Designing a minibinder for a Bacillales Aha1-like domain

Target, the Activator of Hsp90 ATPase homologue 1/2-like C-terminal domain-containing protein: MNEQGLTHGAFQIEKEVTIHASPQKVFEALTRDIGQWWAYRLCGEGSRMTMDPHPGGKFLEEGIKGANALWGTVQYVKENEEIRLNGLLGMIGAVNSAYAFKLEPKGDATVLKLTHQAVGLIDPEWEKMHAEGWEELLGDFLKNYLEHGKRPEIE

Starting binder, 89 residues: EIEGYEYSITFSGSEAEVDDDYGGVSYIKFTVTDEDGNVIMFVTLYEYEDKYYLAIMYFNGDQQEYSKEEVEDEDEAFAIVEEILEEIQ

This is the structural model for those sequences.
């Protein structure tokens, strides 16, 4: 561990959420509508988020005051089934990070599976922080957006 | 350099600007893309406790995989990158 408390390492986070909506509606929420429920922002209140669901497409945040953040670049898409991205999700420095959303129908609902991998020089707090963040983003914000039309407060 | 393969290497801003702001660590990041513009590999070479490390994320078929290894120098780092690229062809 260096003086800033970083260490070389890796982590993997897996989350699963059942959402009472079709795979198509979940996929649209993850892509077209991501800015409506993804409440964590790096570029300040009022920023606009977009997700272009094609290889090379960007999960991009654009702030009002000139800040811009790339949350990820799309690596693979199978419409209504899977989207994979590489992106840092707020981490910085000598780290690589990739995450994927996989959708499986279950009756009238969808099981959303999130996998997030990071490797490199890691802050020991990052795994817990991201695991809690994914639980809130997917298990609360996305789920309530799709099931109840609720939009979370943007941070 | 990765010659003899139909790939492009794009540096993600780190080679031209070695950045030690976070963690007090020098590092270089780059991506490797195929002929169609799909990014197939993300590479970070960094220094930690006076040693060099190579962290790679890549696709192997439908699976996204990672590797991290201690390396002695840049030549070894690029040899590993080339080896992985040959395997995923």
């Amino acid at each position: 561990m260096n003086e800033q408390g970083l260490t070389h390492g890796a982590f993997q986070i897996e989350k699963e959420v059942t959402i009472h909506a079709s795979p198509q509606k979940v996929f649209e929420a993850l892509t077209r509508d991501i800015g409506q429920w993804w409440a964590y922002r790096l570029c300040g209140e009022g920023s606009r988020m977009t997700m272009d669901p094609h290889p090379g497409g960007k999960f991009l945040e654009e702030g009002i005051k000139g800040a811009n953040a790339l949350w990820g670049t799309v690596q693979y898409v199978k419409e209504n089934e899977e989207i994979r991205l590489n992106g840092l999700l707020g981490m910085i420095g000598a780290v690589n990070s990739a995450y994927a959303f996989k959708l499986e129908p279950k009756g009238d609902a969808t099981v959303l599976k999130l996998t997030h991998q990071a490797v490199g020089l890691i802050d020991p707090e990052w795994e817990k922080m991201h695991a809690e963040g994914w639980e809130e983003l997917l298990g609360d914000f996305l789920k309530n957006y799709l099931e109840h039309g609720k939009r979370p407060e943007i941070e | 350099e990765i010659e003899g393969y139909e790939y492009s290497i794009t540096f993600s801003g780190s080679e031209a600007e070695v950045d030690d702001d976070y963690g007090g660590v020098s590092y270089i990041k780059f991506t490797v893309t195929d002929e169609d513009g799909n990014v197939i590999m993300f590479v970070t070479l960094y220094e930690y406790e006076d040693k060099y490390y190579l962290a790679i994320m890549y696709f192997n078929g439908d699976q996204q995989e990672y590797s991290k290894e201690e390396v002695e120098d840049e030549d070894e780092a690029f040899a590993i990158v080339e080896e992985i690229l040959e395997e995923i062809q």

The target site spans strands carrying Ala10, Gln75, Arg84, Asn86, Ala94's neighbors Val95 to Ala98, Gln117 and Val119, with loops around His8, Ala94 and Gly120. All structures and binding effects here are computed predictions, not measurements. Each candidate mutates the working design, the best binder so far, and is compared with it.

What does G23E/F42N do? It charges a loop and makes a strand 3 position polar. The starting binder has no reliable pose, so its contacts are unknown.

Prediction: Binding is essentially unchanged, and the start remains the working design. The candidate has no reliable pose either.

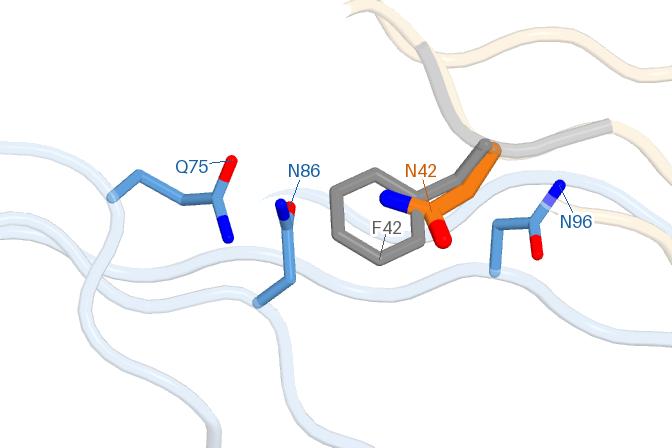
F42N with target Gln75, Asn86 and Asn96, showing the old side chain in gray, the new in orange and the target in blue. Here and below, any dashes link polar atoms that lie close in one sampled model; the discussion ignores those that don't recur across predictions.

How does Y53E/F59Y compare? It replaces one strand 4 ring with an acid and adds a hydroxyl to another, neither having known contacts.

Prediction: The candidate is less likely to bind and is dropped. Without a trustworthy pose, contacts cannot explain why.

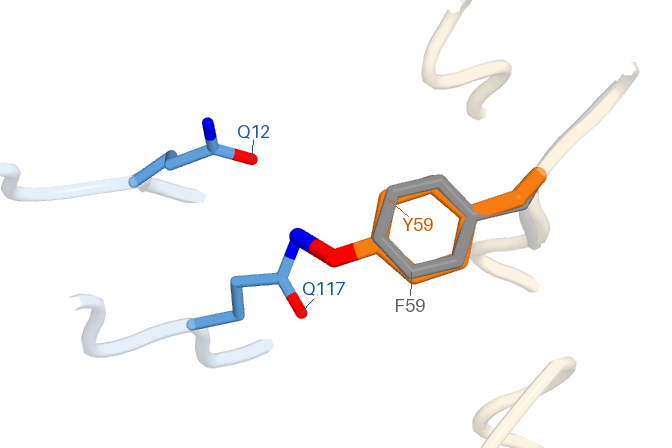
F59Y with target Gln12 and Gln117, the old binder laid onto the new pose.

What about Y46L/Q63M, which puts aliphatic side chains on strands 3 and 5, where contacts are also unknown?

Prediction: It is predicted to bind worse and is discarded. Its placement remains too uncertain to suggest a cause.

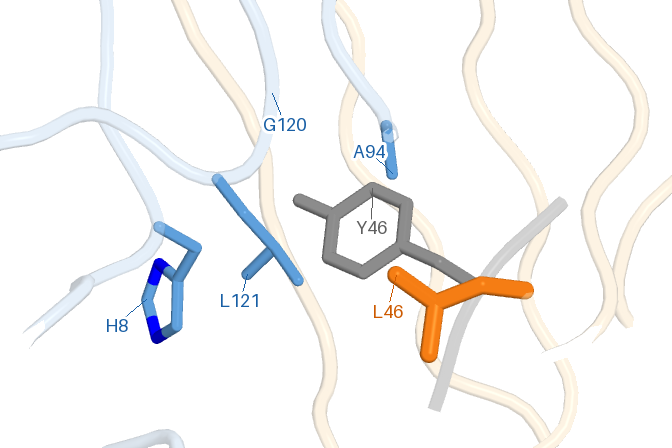
Y46L with target His8, Ala94, Gly120 and Leu121.

What happens with T44L/M57L, which replaces a small polar residue on strand 3 and a flexible one on strand 4, both without established partners?

Prediction: Binding improves in the model, and this becomes the working design. A credible pose appears, with binder Leu44 against target Ala94, Val95 and Asn96, and Leu57 against target Asn96, Ser97, Ala98 and Val119. The leucines probably form a hydrophobic center together, though their separate contributions are unknown.

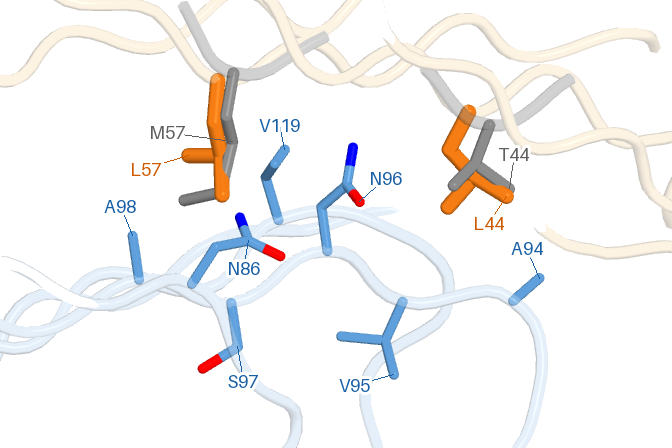
T44L/M57L with target residues including Ala94, Asn96, Ala98 and Val119.

How does F42K/Y66V fare? Binder Phe42 rests on target Gln75 and Asn86, with a backbone hydrogen bond to Asn96. Tyr66, on strand 5, covers target Ala10 and Val119.

Prediction: It is less likely to bind and is set aside. The pose becomes unreliable. Lysine may bring an awkward charge, or valine may be too short to cover the nonpolar patch.

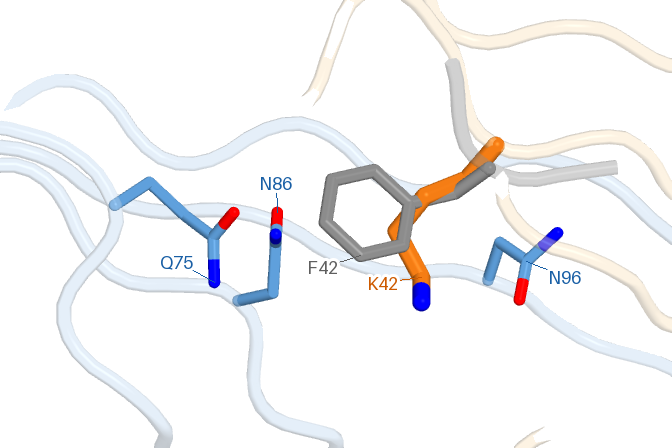
F42K with target Gln75, Asn86 and Asn96.

What follows from Y53I/E69Q? Binder Tyr53 lies against target His8, which Glu69 on strand 5 only grazes.

Prediction: The candidate is predicted to bind far worse, so the working design stays. No dependable pose survives. Losing the ring against the histidine is a plausible cause, though Glu69's charge goes too.

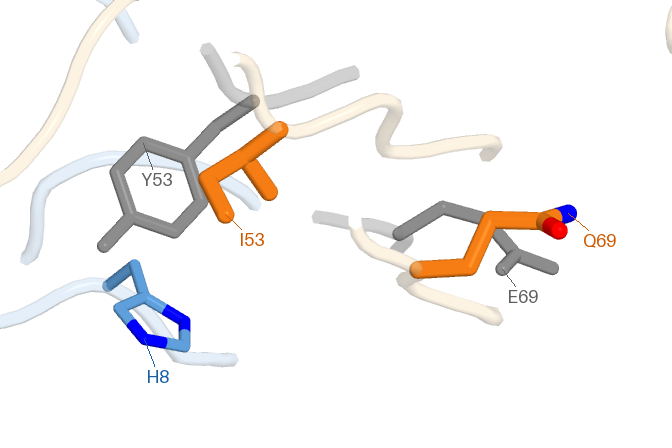
Y53I/E69Q with target His8.

Now consider A55D/L57G, both on strand 4. Binder Ala55 touches target Val119 and hydrogen-bonds through its backbone to Asn96, while Leu57 covers target Asn96 to Ala98 and Val119. What results?

Prediction: Modeled binding falls sharply, and neither mutation is kept. The pose is lost. Aspartate probably buries a charge beside valine, while glycine removes packing and loosens the strand.

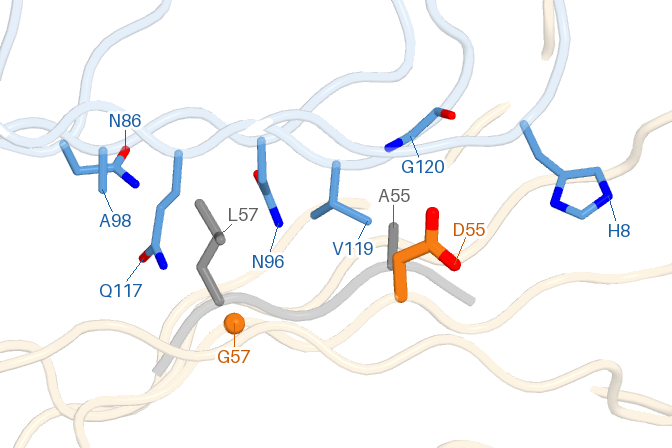
A55D/L57G with target residues including Asn96, Ala98 and Val119.

How does Y53H/E69M behave, given binder Tyr53's packing on target His8 and Glu69's marginal contact there?

Prediction: It is less likely to bind and is dropped. The pose is again uncertain. Histidine may only partly replace tyrosine's larger ring, but both candidates mutating this pair also remove Glu69, so the cause is unresolved.

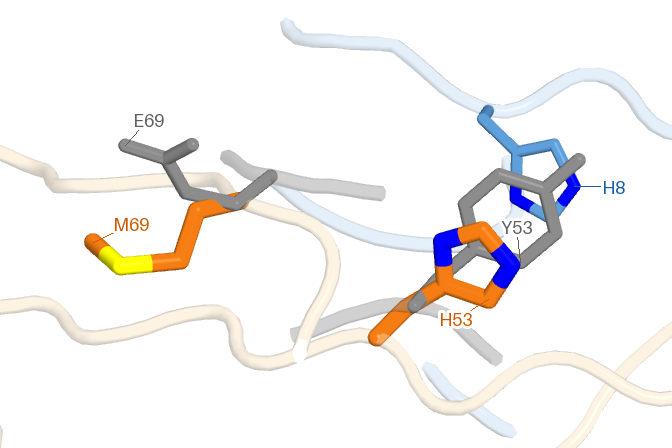
Y53H/E69M with target His8.

What does L57K/E65I bring? Binder Leu57 sits over target Asn96 to Ala98 and Val119, and Glu65 on strand 5 brushes target Gln117.

Prediction: Worse binding is expected, and the working design stands. No reliable pose emerges. Lysine's charge probably suits the surface around target Ala98 and Val119 poorly, although E65I may contribute.

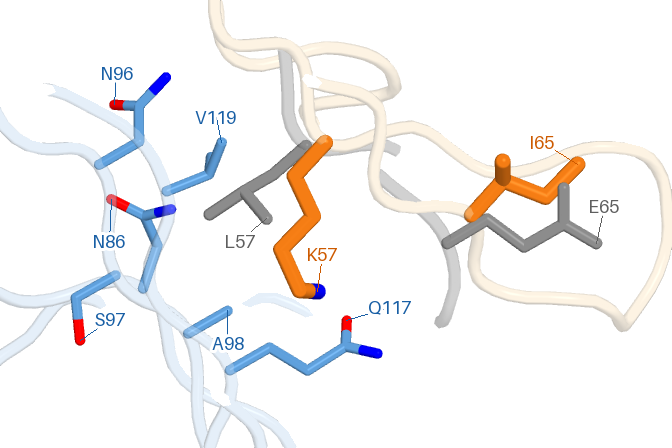
L57K/E65I laid onto the earlier design's pose, with target residues including Asn96, Gln117 and Val119.

What is the effect of K29F/F42N? Binder Lys29, on strand 2, hydrogen-bonds to the backbone of target Val95. Phe42 lies on target Gln75 and Asn86.

Prediction: This candidate is far more likely to bind and becomes the working design. Binder Asn42 hydrogen-bonds to target Gln75 while retaining the Asn86 contact and the backbone bond to Asn96. Phe29 only skims target Asn86 and Asn96, and binder Tyr22 leaves target Asp123. An amide plausibly suits this amide-rich patch. However, F42N with G23E made no difference before the leucines arrived, so the gain may depend on them or on Phe29.

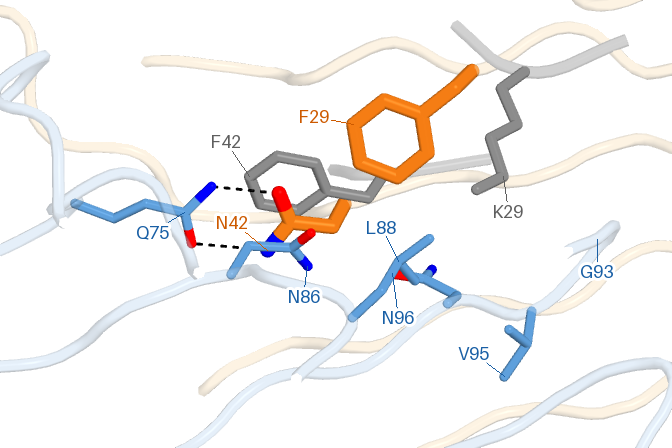
K29F/F42N with target residues including Gln75, Asn86, Val95 and Asn96.

What does K68L do alone? Binder Lys68, on strand 5, lies against target Gly9 and Val119.

Prediction: It is predicted to bind better and is carried forward. Leu68 keeps those partners and adds target His8, while binder Phe29 settles onto target Asn86. Leucine probably supplies nonpolar contact without the cost of partly burying a charge.

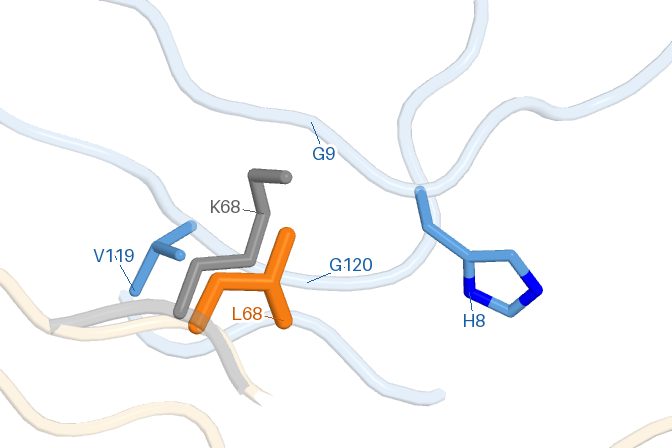
K68L with target His8, Gly9, Val119 and Gly120.

Where does Y48E/Y66I lead? Binder Tyr48, on strand 3, touches target His8 and Leu121, and Tyr66 covers target Ala10 and Val119.

Prediction: Binding is more likely, by the model, and both mutations join the working design. Glu48 gives up target Leu121 but hydrogen-bonds to Asn2 and His8. Ile66 adds target Gln117, and binder Tyr46 gains a hydrogen bond to the target's Gly120 backbone. Better polar pairing, a snugger fit or both could be responsible.

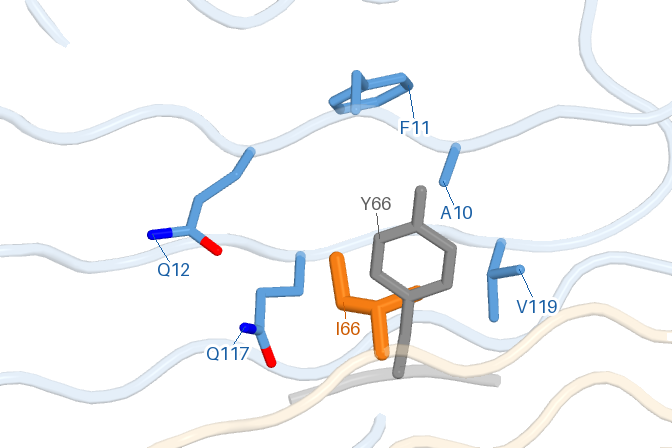
Y66I with target Ala10, Phe11, Gln12, Gln117 and Val119.

What about G23E by itself? Binder Gly23, in a loop, has only a glancing contact with target Gln4.

Prediction: Modeled binding stays level, and the mutation is not kept. Glu23 remains peripheral. Binder Asp21 gains a backbone hydrogen bond to target Gln4, while Gln64 loses touch with target Thr115, changes that may be minor or offsetting.

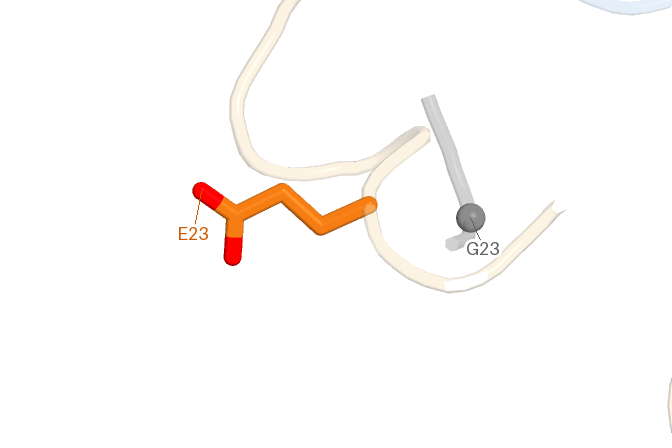
G23E, the old binder laid onto the new pose, with no target residue close enough to draw.

How does F59Y perform alone, where binder Phe59 rests on target Arg84?

Prediction: It is about equally likely to bind, so Phe59 stays. Tyrosine makes the same contact, and its hydroxyl finds no target partner. This points toward Y53E as the earlier liability, though the background has since changed.

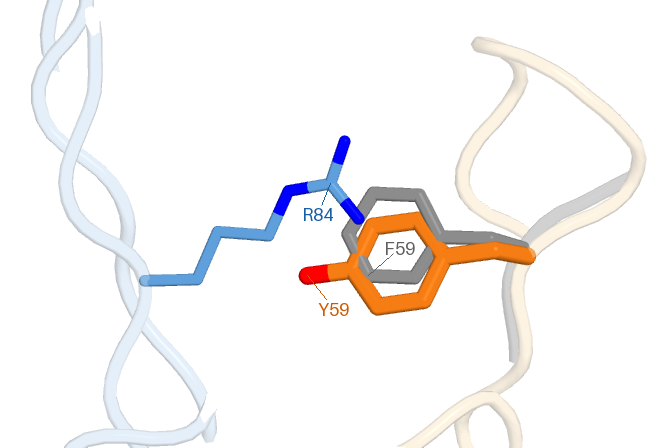
F59Y with target Arg84.

What comes of Y46L/L57T? Binder Tyr46 contacts target His8, Ala94 and Gly120, hydrogen-bonding to His8 and the Gly120 backbone. Leu57 spans target Asn96 to Ala98, Gln117 and Val119.

Prediction: The candidate is predicted to bind far worse and is discarded. Leu46 retains only packing on target His8. Thr57 hydrogen-bonds to target Asn96 but no longer reaches Ser97, Gln117 or Val119. Binder Phe29, Asn42 and Glu48 also lose interactions. The new bond apparently cannot repay the lost packing and tyrosine bonds.

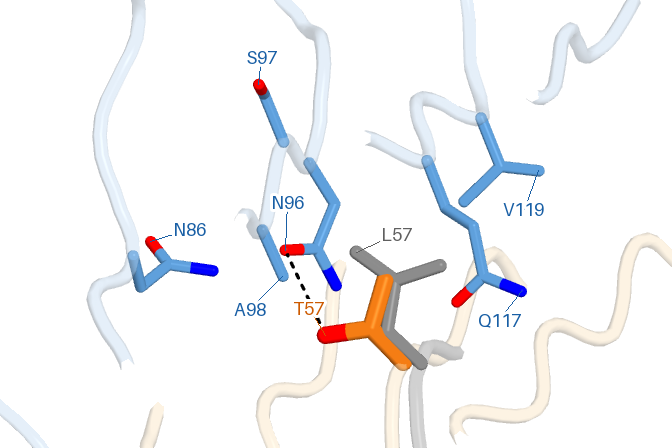
L57T with target residues including Asn96, Ala98, Gln117 and Val119.

What happens when F59M replaces the binder's ring against target Arg84 with a flexible chain?

Prediction: Computed binding is much the same, and the working design is unchanged. Met59 still lies on the arginine. Binder Tyr46 picks up target Leu121, while Leu57 and Gln64 lose packing on target Gln117 and Thr115, respectively. A ring seems unnecessary here.

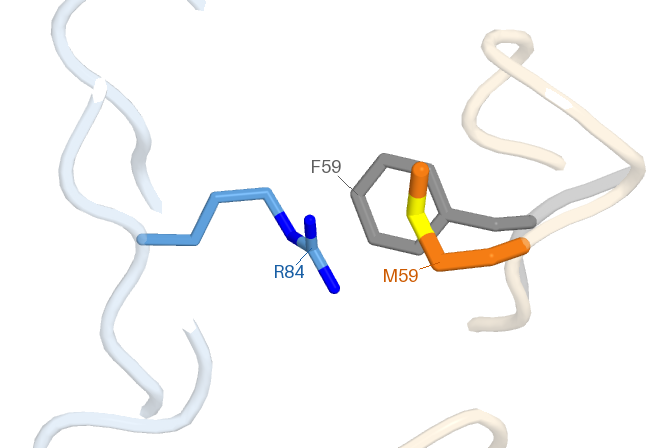
F59M with target Arg84.

How does F59D/I66F turn out? Binder Phe59 touches target Arg84, and Ile66 fits against target Ala10, Gln117 and Val119.

Prediction: It is less likely to bind and is not adopted. Asp59 forms a salt bridge with target Arg84, but Phe66 loses Gln117. Binder Asn42's hydrogen bond to target Asn86 and Gln64's packing on Thr115 also disappear. An exposed salt bridge may be worth little, or the bulkier ring may disturb the fit.

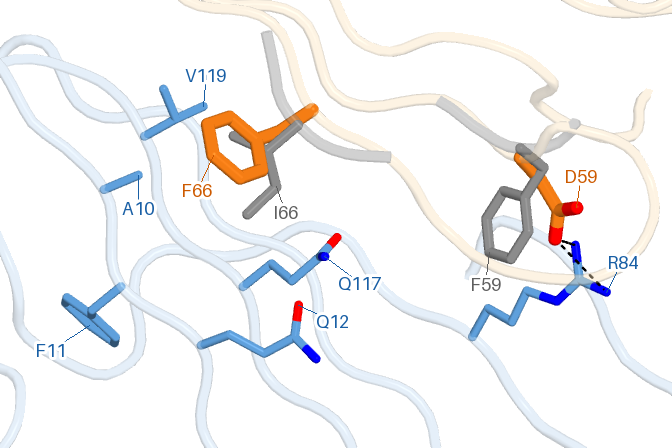
F59D/I66F with target residues including Ala10, Arg84, Gln117 and Val119.

The best design overall carries K29F/F42N/T44L/Y48E/M57L/Y66I/K68L. It is predicted to bind far better than the start, with a well-defined modeled interface.

Final binder: EIEGYEYSITFSGSEAEVDDDYGGVSYIFFTVTDEDGNVIMNVLLYEEEDKYYLAILYFNGDQQEISLEEVEDEDEAFAIVEEILEEIQ

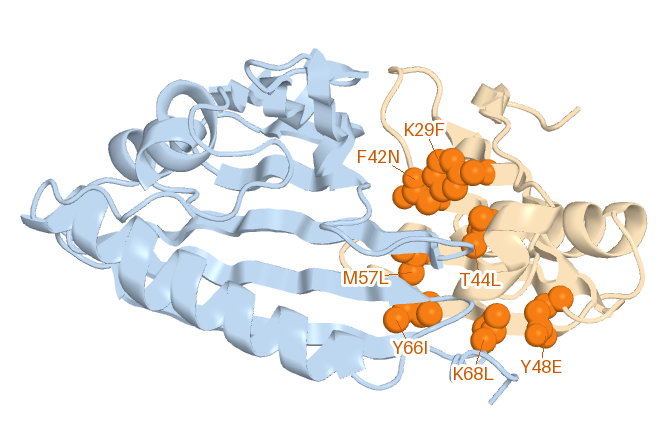
The final complex, with the target pale blue, the binder pale orange and side chains that differ from the start as orange spheres.

For this target, the predictions favor a sheet with a nonpolar center. Binder Leu44 and Leu57 cover target Ala94 to Ala98, while Leu57, small Ala55, Ile66 and Leu68 surround target Val119. Backbone hydrogen bonds from binder positions 42 and 55 to target Asn96, and from 64 to Gln117, help align the chains.

At the edges, the predictions favor binder Asn42 bonding to target Gln75 and Asn86, with Phe29 alongside, and Tyr46, Glu48 and Tyr53 around target His8. Binder position 59 accepts phenylalanine, tyrosine or methionine, and position 23 accepts glycine or glutamate.

The predictions argue against charge at binder positions 55 and 57, lysine at 42 or 68, shrinking Leu57, replacing Tyr46 or Tyr53, and trading packing for a lone polar bond. Most of these preferences come from paired mutations, so they are firmer for the combinations than for any one residue.